Side-chain swaps in a minibinder against a Corynebacterium DUF4259 protein

The starting design is a helical minibinder of 85 residues that lays its second and third helices against the target, a DUF4259 domain-containing protein from Corynebacterium. Every structure and effect described here is predicted, and none comes from a binding measurement.

Target sequence: MGTWNYGPFDNDHALDAVRALADGSFKMDRFRFDCGELPLDSAQAEVVVALVAVMNGHLPSDEFEEALAFEFSFHDRIWLRRQVRALLTSRDSDLYEQWQEAGELDQWLAATRYATGVSRRARRRTAKATRKRARG

Starting design: SVKEKIKKIEKEIAKLEKEVLKRLRRQGLKEKLSFVEDYQEEFEIQKALYKKGMITEEQFLFIAKAYLKFLKKMMALLKKIEAAQ

Modelled complex:
């Protein structure tokens, strides 16, 4: 399985996960159990990014439309976003390091933030700033 | 309608969210506060997606109901903690 670009669906692990969402076979509890407490490996990280992208309404193409019907529990949504947040800020992440070594880190970070909706910083600096950002 | 249900639930969420966060800060319950703030952030992300048309009214209603249920559980927990003081 390979990776051909820095987008959230530009790898085989992501596409396999989206296919499993679309046919209803994805086992979220099993995936989370297999990830455990250790930092995500590159394949797990690619799956997490893809899952959050679908959670936000993104798809590789219209052929995967049924993936949007997959119901992520509120707990799973929070866990997945925490994993993306860690991935994007942790220098111990294999995937982060791989994109840095490839010279495409900025492109990968931008594409991943866009697809997952995970911002670099929380918008809770002041009550005024928090009110403008948190309320949307 | 689904839109009317969403408006009603959002009002309940706004009231309860404010009170839960206020009480958690007052009690110094940092871990629980951080946990609730993560739920709040996720809800705000999903609301923004709904307003952009990226998720359906039915999907957002499901999320809003789940978040409201979570806030009610947190308020009940806070009341038990306060009663034990």
């Amino acid at each position: 399985m390979g990776t051909w670009n820095y987008g959230p669906f530009d790898n085989d692990h992501a596409l396999d996960a989206v296919r499993a969402l679309a046919d209803g076979s994805f086992k979220m509890d099993r995936f989370r159990f297999d990830c455990g407490e250790l930092p995500l490996d590159s394949a797990q990280a690619e799956v997490v990014v893809a899952l959050v992208a679908v959670m936000n309404g993104h798809l590789p193409s219209d052929e995967f439309e049924e993936a949007l019907a997959f119901e992520f529990s509120f707990h799973d949504r929070i866990w997945l976003r925490r994993q993306v947040r860690a991935l994007l800020t942790s220098r111990d992440s294999d995937l982060y390091e791989q994109w840095q070594e490839a010279g495409e880190l900025d492109q990968w970070l931008a594409a991943t933030r866009y697809a997952t909706g995970v911002s670099r910083r929380a918008r809770r600096r002041t009550a005024k700033a928090t009110r403008k950002r948190a309320r949307g | 309608s689904v839109k009317e249900k969403i408006k009603k639930i959002e009002k309940e969420i706004a009231k309860l969210e404010k009170e839960v966060l206020k009480r958690l800060r007052r009690q110094g319950l940092k871990e629980k506060l951080s946990f609730v703030e993560d739920y709040q952030e996720e809800f705000e992300i999903q609301k923004a997606l709904y307003k952009k048309g990226m998720i359906t009214e039915e999907q957002f209603l499901f999320i809003a109901k789940a978040y409201l249920k979570f806030l009610k559980k947190m308020m009940a927990l806070l009341k038990k903690i306060e009663a034990a003081q």

The binder sits mainly on a target helix that presents two hydrophobic residues, F74 and I78, alongside R77, R81, R82 and R85. Binder residues Y39, I63 and Y67 gather around target F74, while binder D38, E41 and E42 form salt bridges with target R82, R85 and R81, respectively. Each trial makes one swap in the baseline, the best design so far, and is compared with it.

Trial 1 is Q46W, replacing a glutamine on binder helix 2 that hydrogen bonds to target R77. Predicted binding is weaker. The variant cannot be placed reliably on the target, so its contacts are unknown. The large indole may fit poorly where a slim amide sat.

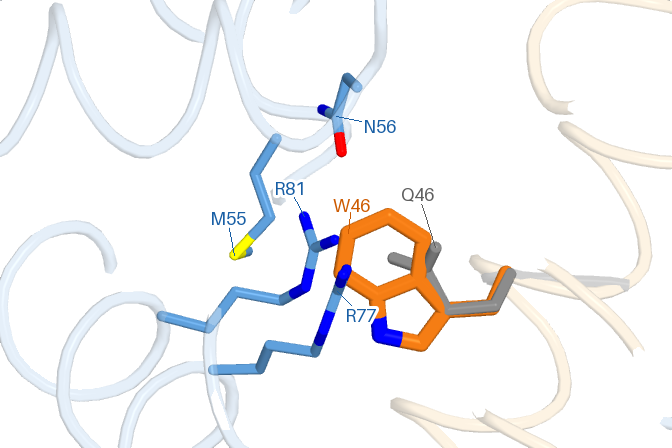
Q46W, with the variant laid onto the baseline pose, shows the old side chain in gray, the new one in orange, and target M55, N56, R77 and R81 in blue. These views use one predicted model apiece and draw its polar contacts as dashes; only those that persist from model to model count as bonds in the text.

Trial 2 is F35L on helix 2, where the phenylalanine only grazes target R82. Predicted affinity is much higher, and this variant becomes the baseline. Leucine rests against R82, and in the shifted pose binder S34 gains hydrogen bonds to that arginine while binder D38 packs against it. Binder I45, Q46 and L49 give up their interactions with target R81, R77 and N56, respectively. Leucine probably fits the arginine's hydrocarbon stem better than the ring does, letting its neighbors close in.

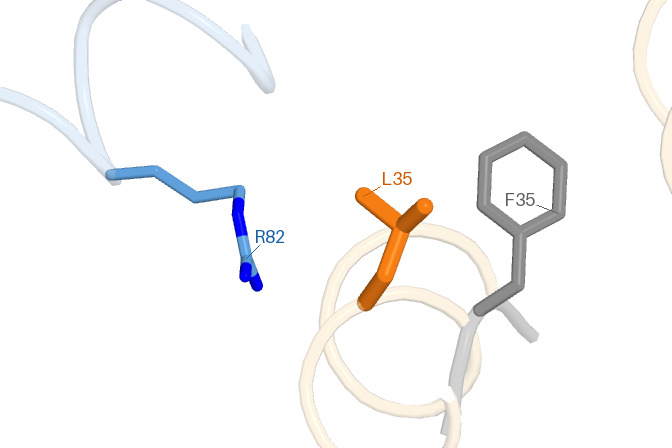
F35L is shown beside target R82.

Trial 3, L35A, trims the leucine that now lies against target R82. Computed binding goes down sharply. Alanine makes no lasting contact, and the binder moves, regaining some of its starting contacts but losing the S34 hydrogen bonds and D38 packing at target R82. A methyl group seems too short to support that arrangement.

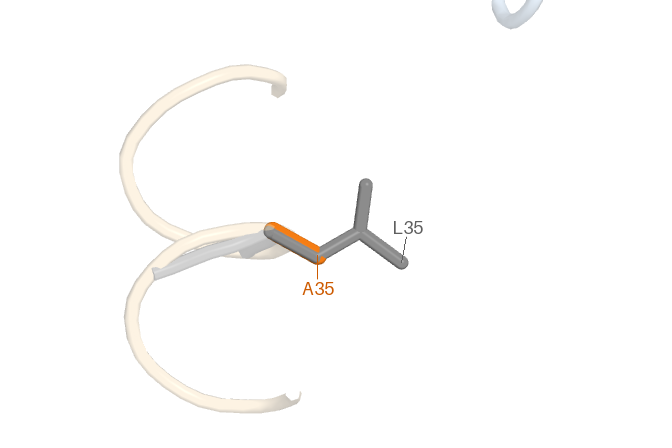
L35A is shown with the old binder laid onto the new pose and no target residue near enough to draw.

In trial 4, L49R changes a helix 2 leucine that has no consistent target partner in the baseline. The predicted effect is about neutral, and leucine stays. The new arginine lies near target R77, a like charge, but may be flexible and exposed enough to limit the repulsion.

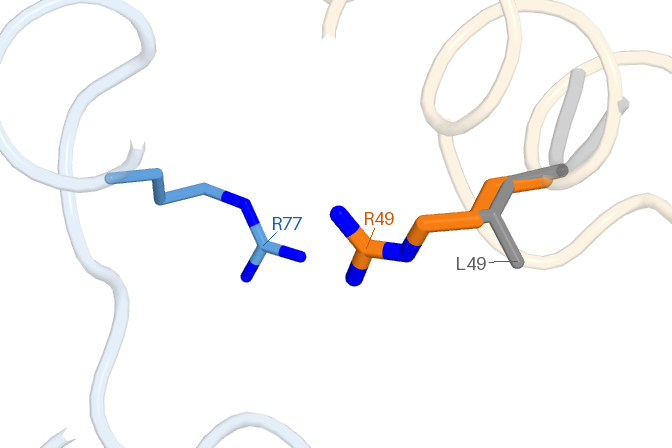
L49R appears near target R77, with the old binder laid onto the new pose.

Trial 5 is Q46S, shortening a glutamine that now only brushes target R77. The swap is computed to be strongly unfavorable. Serine also brushes R77, so the local contacts do not explain the result. The pose changes, however, and binder S34 and L35 lose their hold on target R82, which suggests that glutamine helps position the helix indirectly.

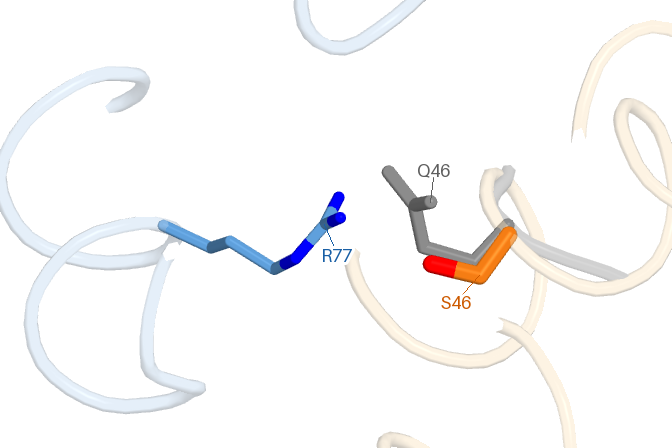
Q46S appears with target R77, the old binder overlaid on the new pose.

Trial 6 is E41D, at a helix 2 glutamate that in this baseline makes only glancing contact with target R121. Computed binding goes up, and the swap is carried forward with F35L. The pose adjusts, and aspartate forms a salt bridge with target R124. Since the charge is unchanged, the gain probably comes from where the shorter side chain holds its carboxylate.

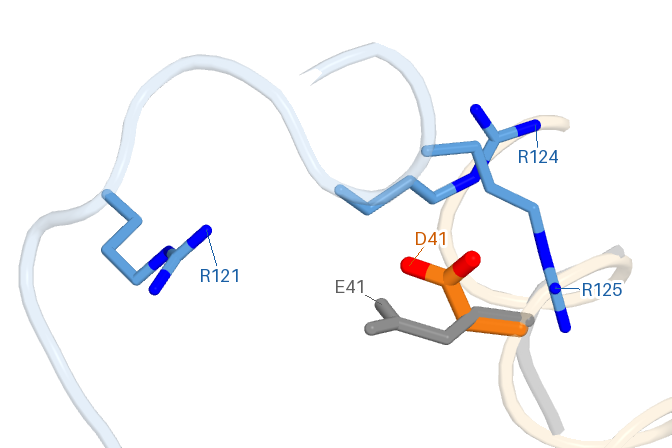
E41D is shown among target R121, R124 and R125.

In trial 7, F43I replaces a helix 2 ring that lies against target F74. Predicted binding is much weaker. Isoleucine still touches F74, but the binder shifts and its S34 loses a hydrogen bond to target R82. Isoleucine branches close to the backbone, and that shape may disturb how the helix sits.

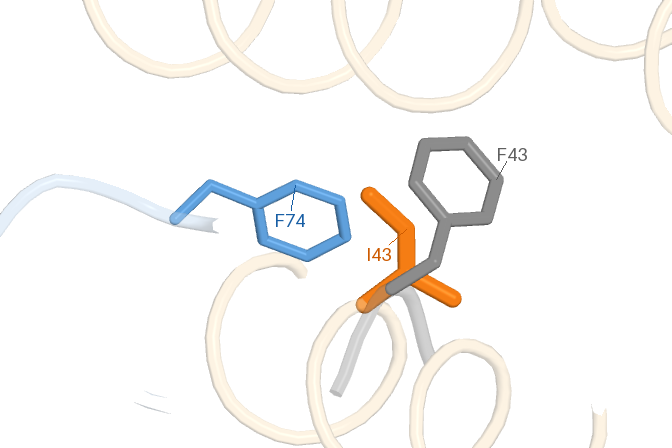
F43I is drawn next to target F74.

Trial 8, D38W, changes a helix 2 aspartate that packs against target R82 and forms salt bridges with both R82 and R85. The predicted effect is strongly negative. No dependable pose emerges, so new contacts cannot be assigned. The likely cost is trading a compact negative charge between two arginines for a bulky neutral ring.

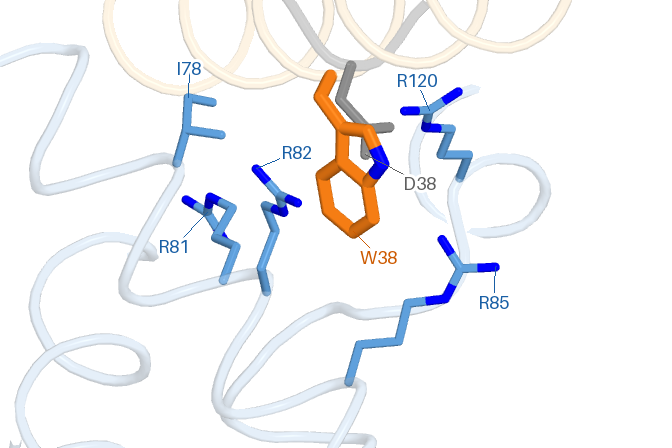
D38W is shown with target I78, R81, R82, R85 and R120.

Trial 9 moves to helix 3 with Y67V, where the tyrosine rests on target F74. Predicted affinity is much lower. Valine keeps contact with F74, but in the altered pose binder F43 leaves that ring and binder Q46 moves against it. A small branched side chain probably cannot support the same packing as the broad tyrosine.

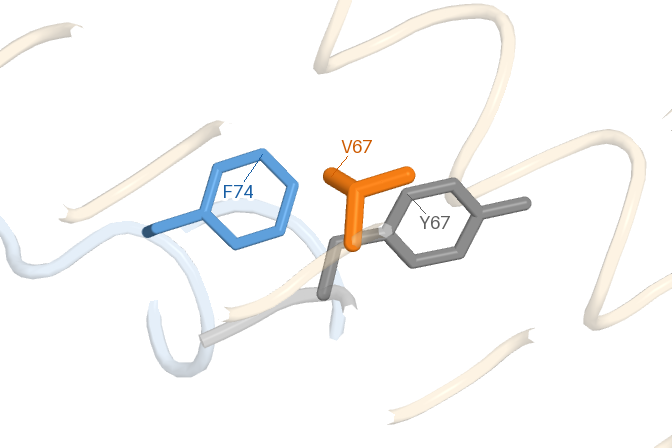
Y67V appears beside target F74.

Trial 10 is I45R, at a helix 2 isoleucine with no persistent target contact in the baseline. Predicted binding is stronger, and the swap joins F35L and E41D. The pose shifts, and the new arginine packs against target R81 despite their like charges. Arginines can associate through their long stems and flat guanidinium groups, so the added contact may outweigh the repulsion.

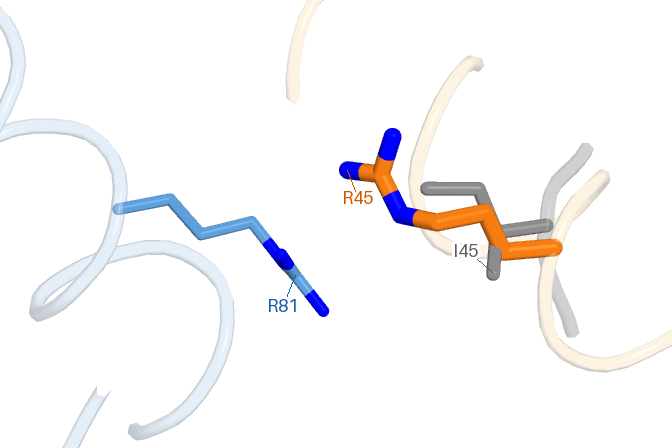
I45R is shown with target R81.

In trial 11, E37K reverses the charge of a helix 2 residue that lies against target R124 and shares a backbone hydrogen bond with it. Computed binding goes down. Lysine keeps neither interaction, plausibly because its positive charge discourages the arginine from approaching.

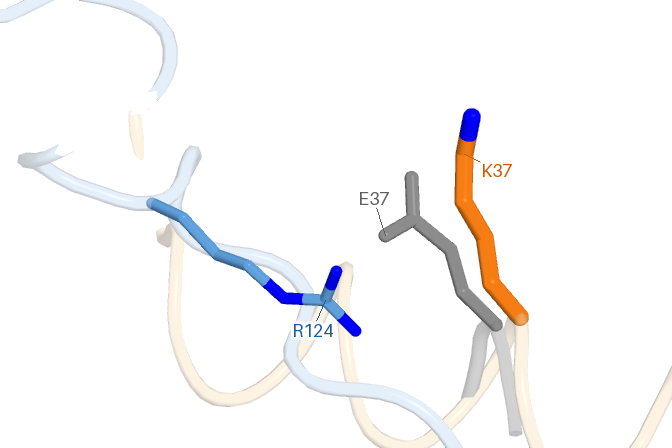
E37K is drawn with target R124.

Trial 12, L35K, returns to the binder leucine that rests on target R82. The swap is computed to be unfavorable. Lysine still packs against R82, so contact alone does not account for the difference. Its charge probably makes it a poorer neighbor for arginine than the neutral leucine.

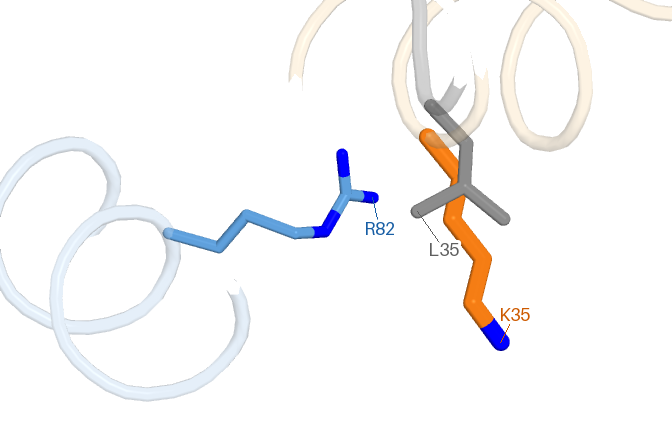
L35K appears next to target R82.

Trial 13 is Y39F on helix 2, where the tyrosine contacts target F74, H75 and I78 and hydrogen bonds to H75. Predicted affinity is far lower. Phenylalanine touches the same residues but cannot make the hydrogen bond. The binder resettles, with D38 gaining packing against target I78 and E42 against target R81, while its S34 and L35 lose their contacts with target R82. The hydroxyl appears to fix an orientation on which those contacts depend.

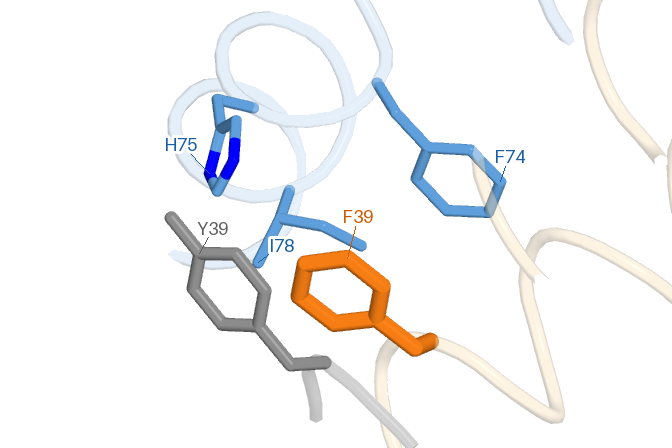
Y39F is shown with target F74, H75 and I78.

In trial 14, I63T replaces a helix 3 isoleucine that touches target F74. Predicted binding is essentially unchanged, and the baseline keeps isoleucine. Threonine also reaches F74, and its similar branched shape may be enough despite the added polarity.

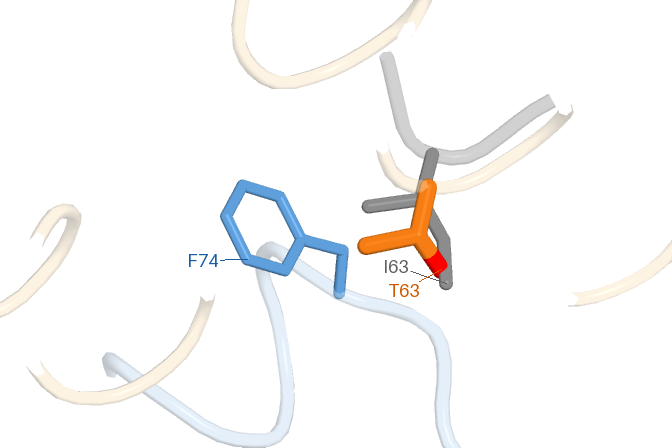
I63T is drawn beside target F74.

Trial 15 is K8E, on helix 1, where the lysine has no regular contact with the target. Computed binding stays about level, and the swap is not kept. Glutamate finds no partner either, so the position is probably too remote for its charge to matter.

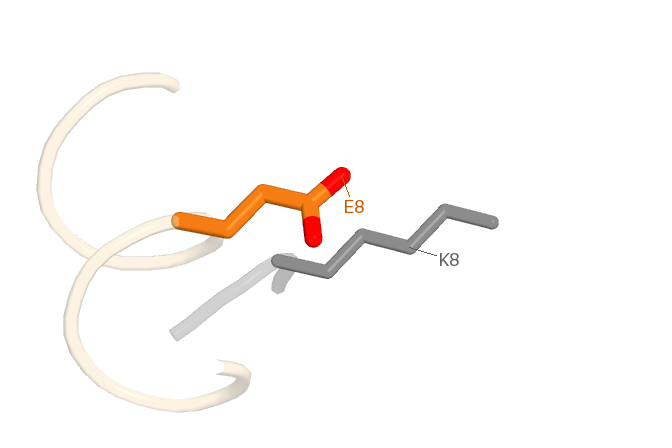
K8E is shown with no target residue close enough to draw.

Trial 16, F43S, puts a small polar residue in place of the binder ring that lies against target F74. The predicted effect is roughly neutral, and phenylalanine stays. Serine hardly reaches F74, so this ring's contact seems dispensable. The large penalty for F43I therefore more likely reflects isoleucine's shape than the missing ring.

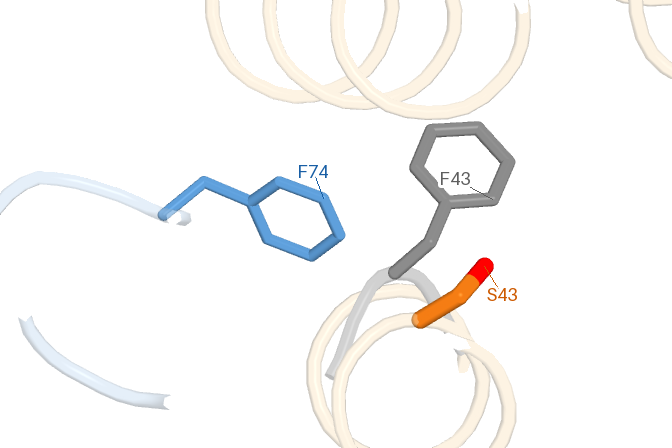
F43S appears with target F74.

The best design overall is the trial 10 variant, carrying F35L, E41D and I45R. Its predicted binding is much stronger than that of the starting design, and its interface is modelled with confidence.

Final design: SVKEKIKKIEKEIAKLEKEVLKRLRRQGLKEKLSLVEDYQDEFERQKALYKKGMITEEQFLFIAKAYLKFLKKMMALLKKIEAAQ

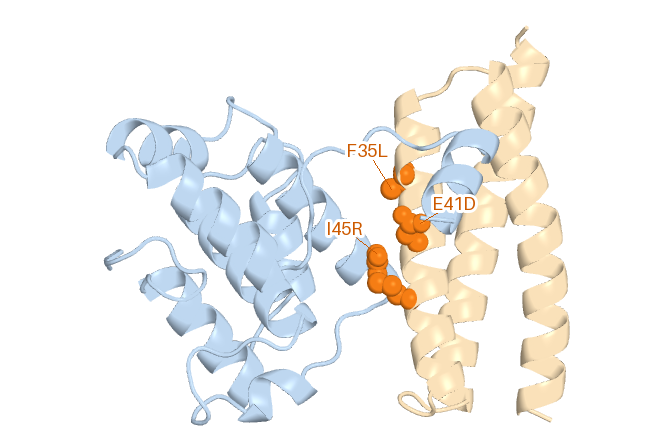
The whole final complex shows the target in pale blue and the binder in pale orange, with the side chains changed by F35L, E41D and I45R as orange spheres.

Against this target, the predictions favor a binder whose second helix meets the arginines with acidic side chains. Binder E31 pairs with target R82, D38 with R82 and R85, E42 with R77 and R81, and D41 with R124, which binder E37 also contacts. Aspartate is preferred to glutamate at 41, while E31 and E42 are not tested by any swap. Packing matters alongside charge: leucine at binder position 35 suits target R82, with binder S34 hydrogen bonding nearby, and arginine at 45 is favored over isoleucine even beside target R81. Around target F74, the predictions favor tyrosines at binder positions 39 and 67, with the hydroxyl of the former reaching target H75.

The predictions disfavor phenylalanine, alanine or lysine at binder position 35, lysine at 37, tryptophan at 38, phenylalanine at 39, isoleucine at 43, tryptophan or serine in place of Q46, and valine at 67. They tolerate K8E, F43S, L49R and I63T. Several of the largest predicted losses keep their local packing yet loosen the contacts around target R82, so the favored side chains are those that suit their own neighbors and also leave that arginine well held.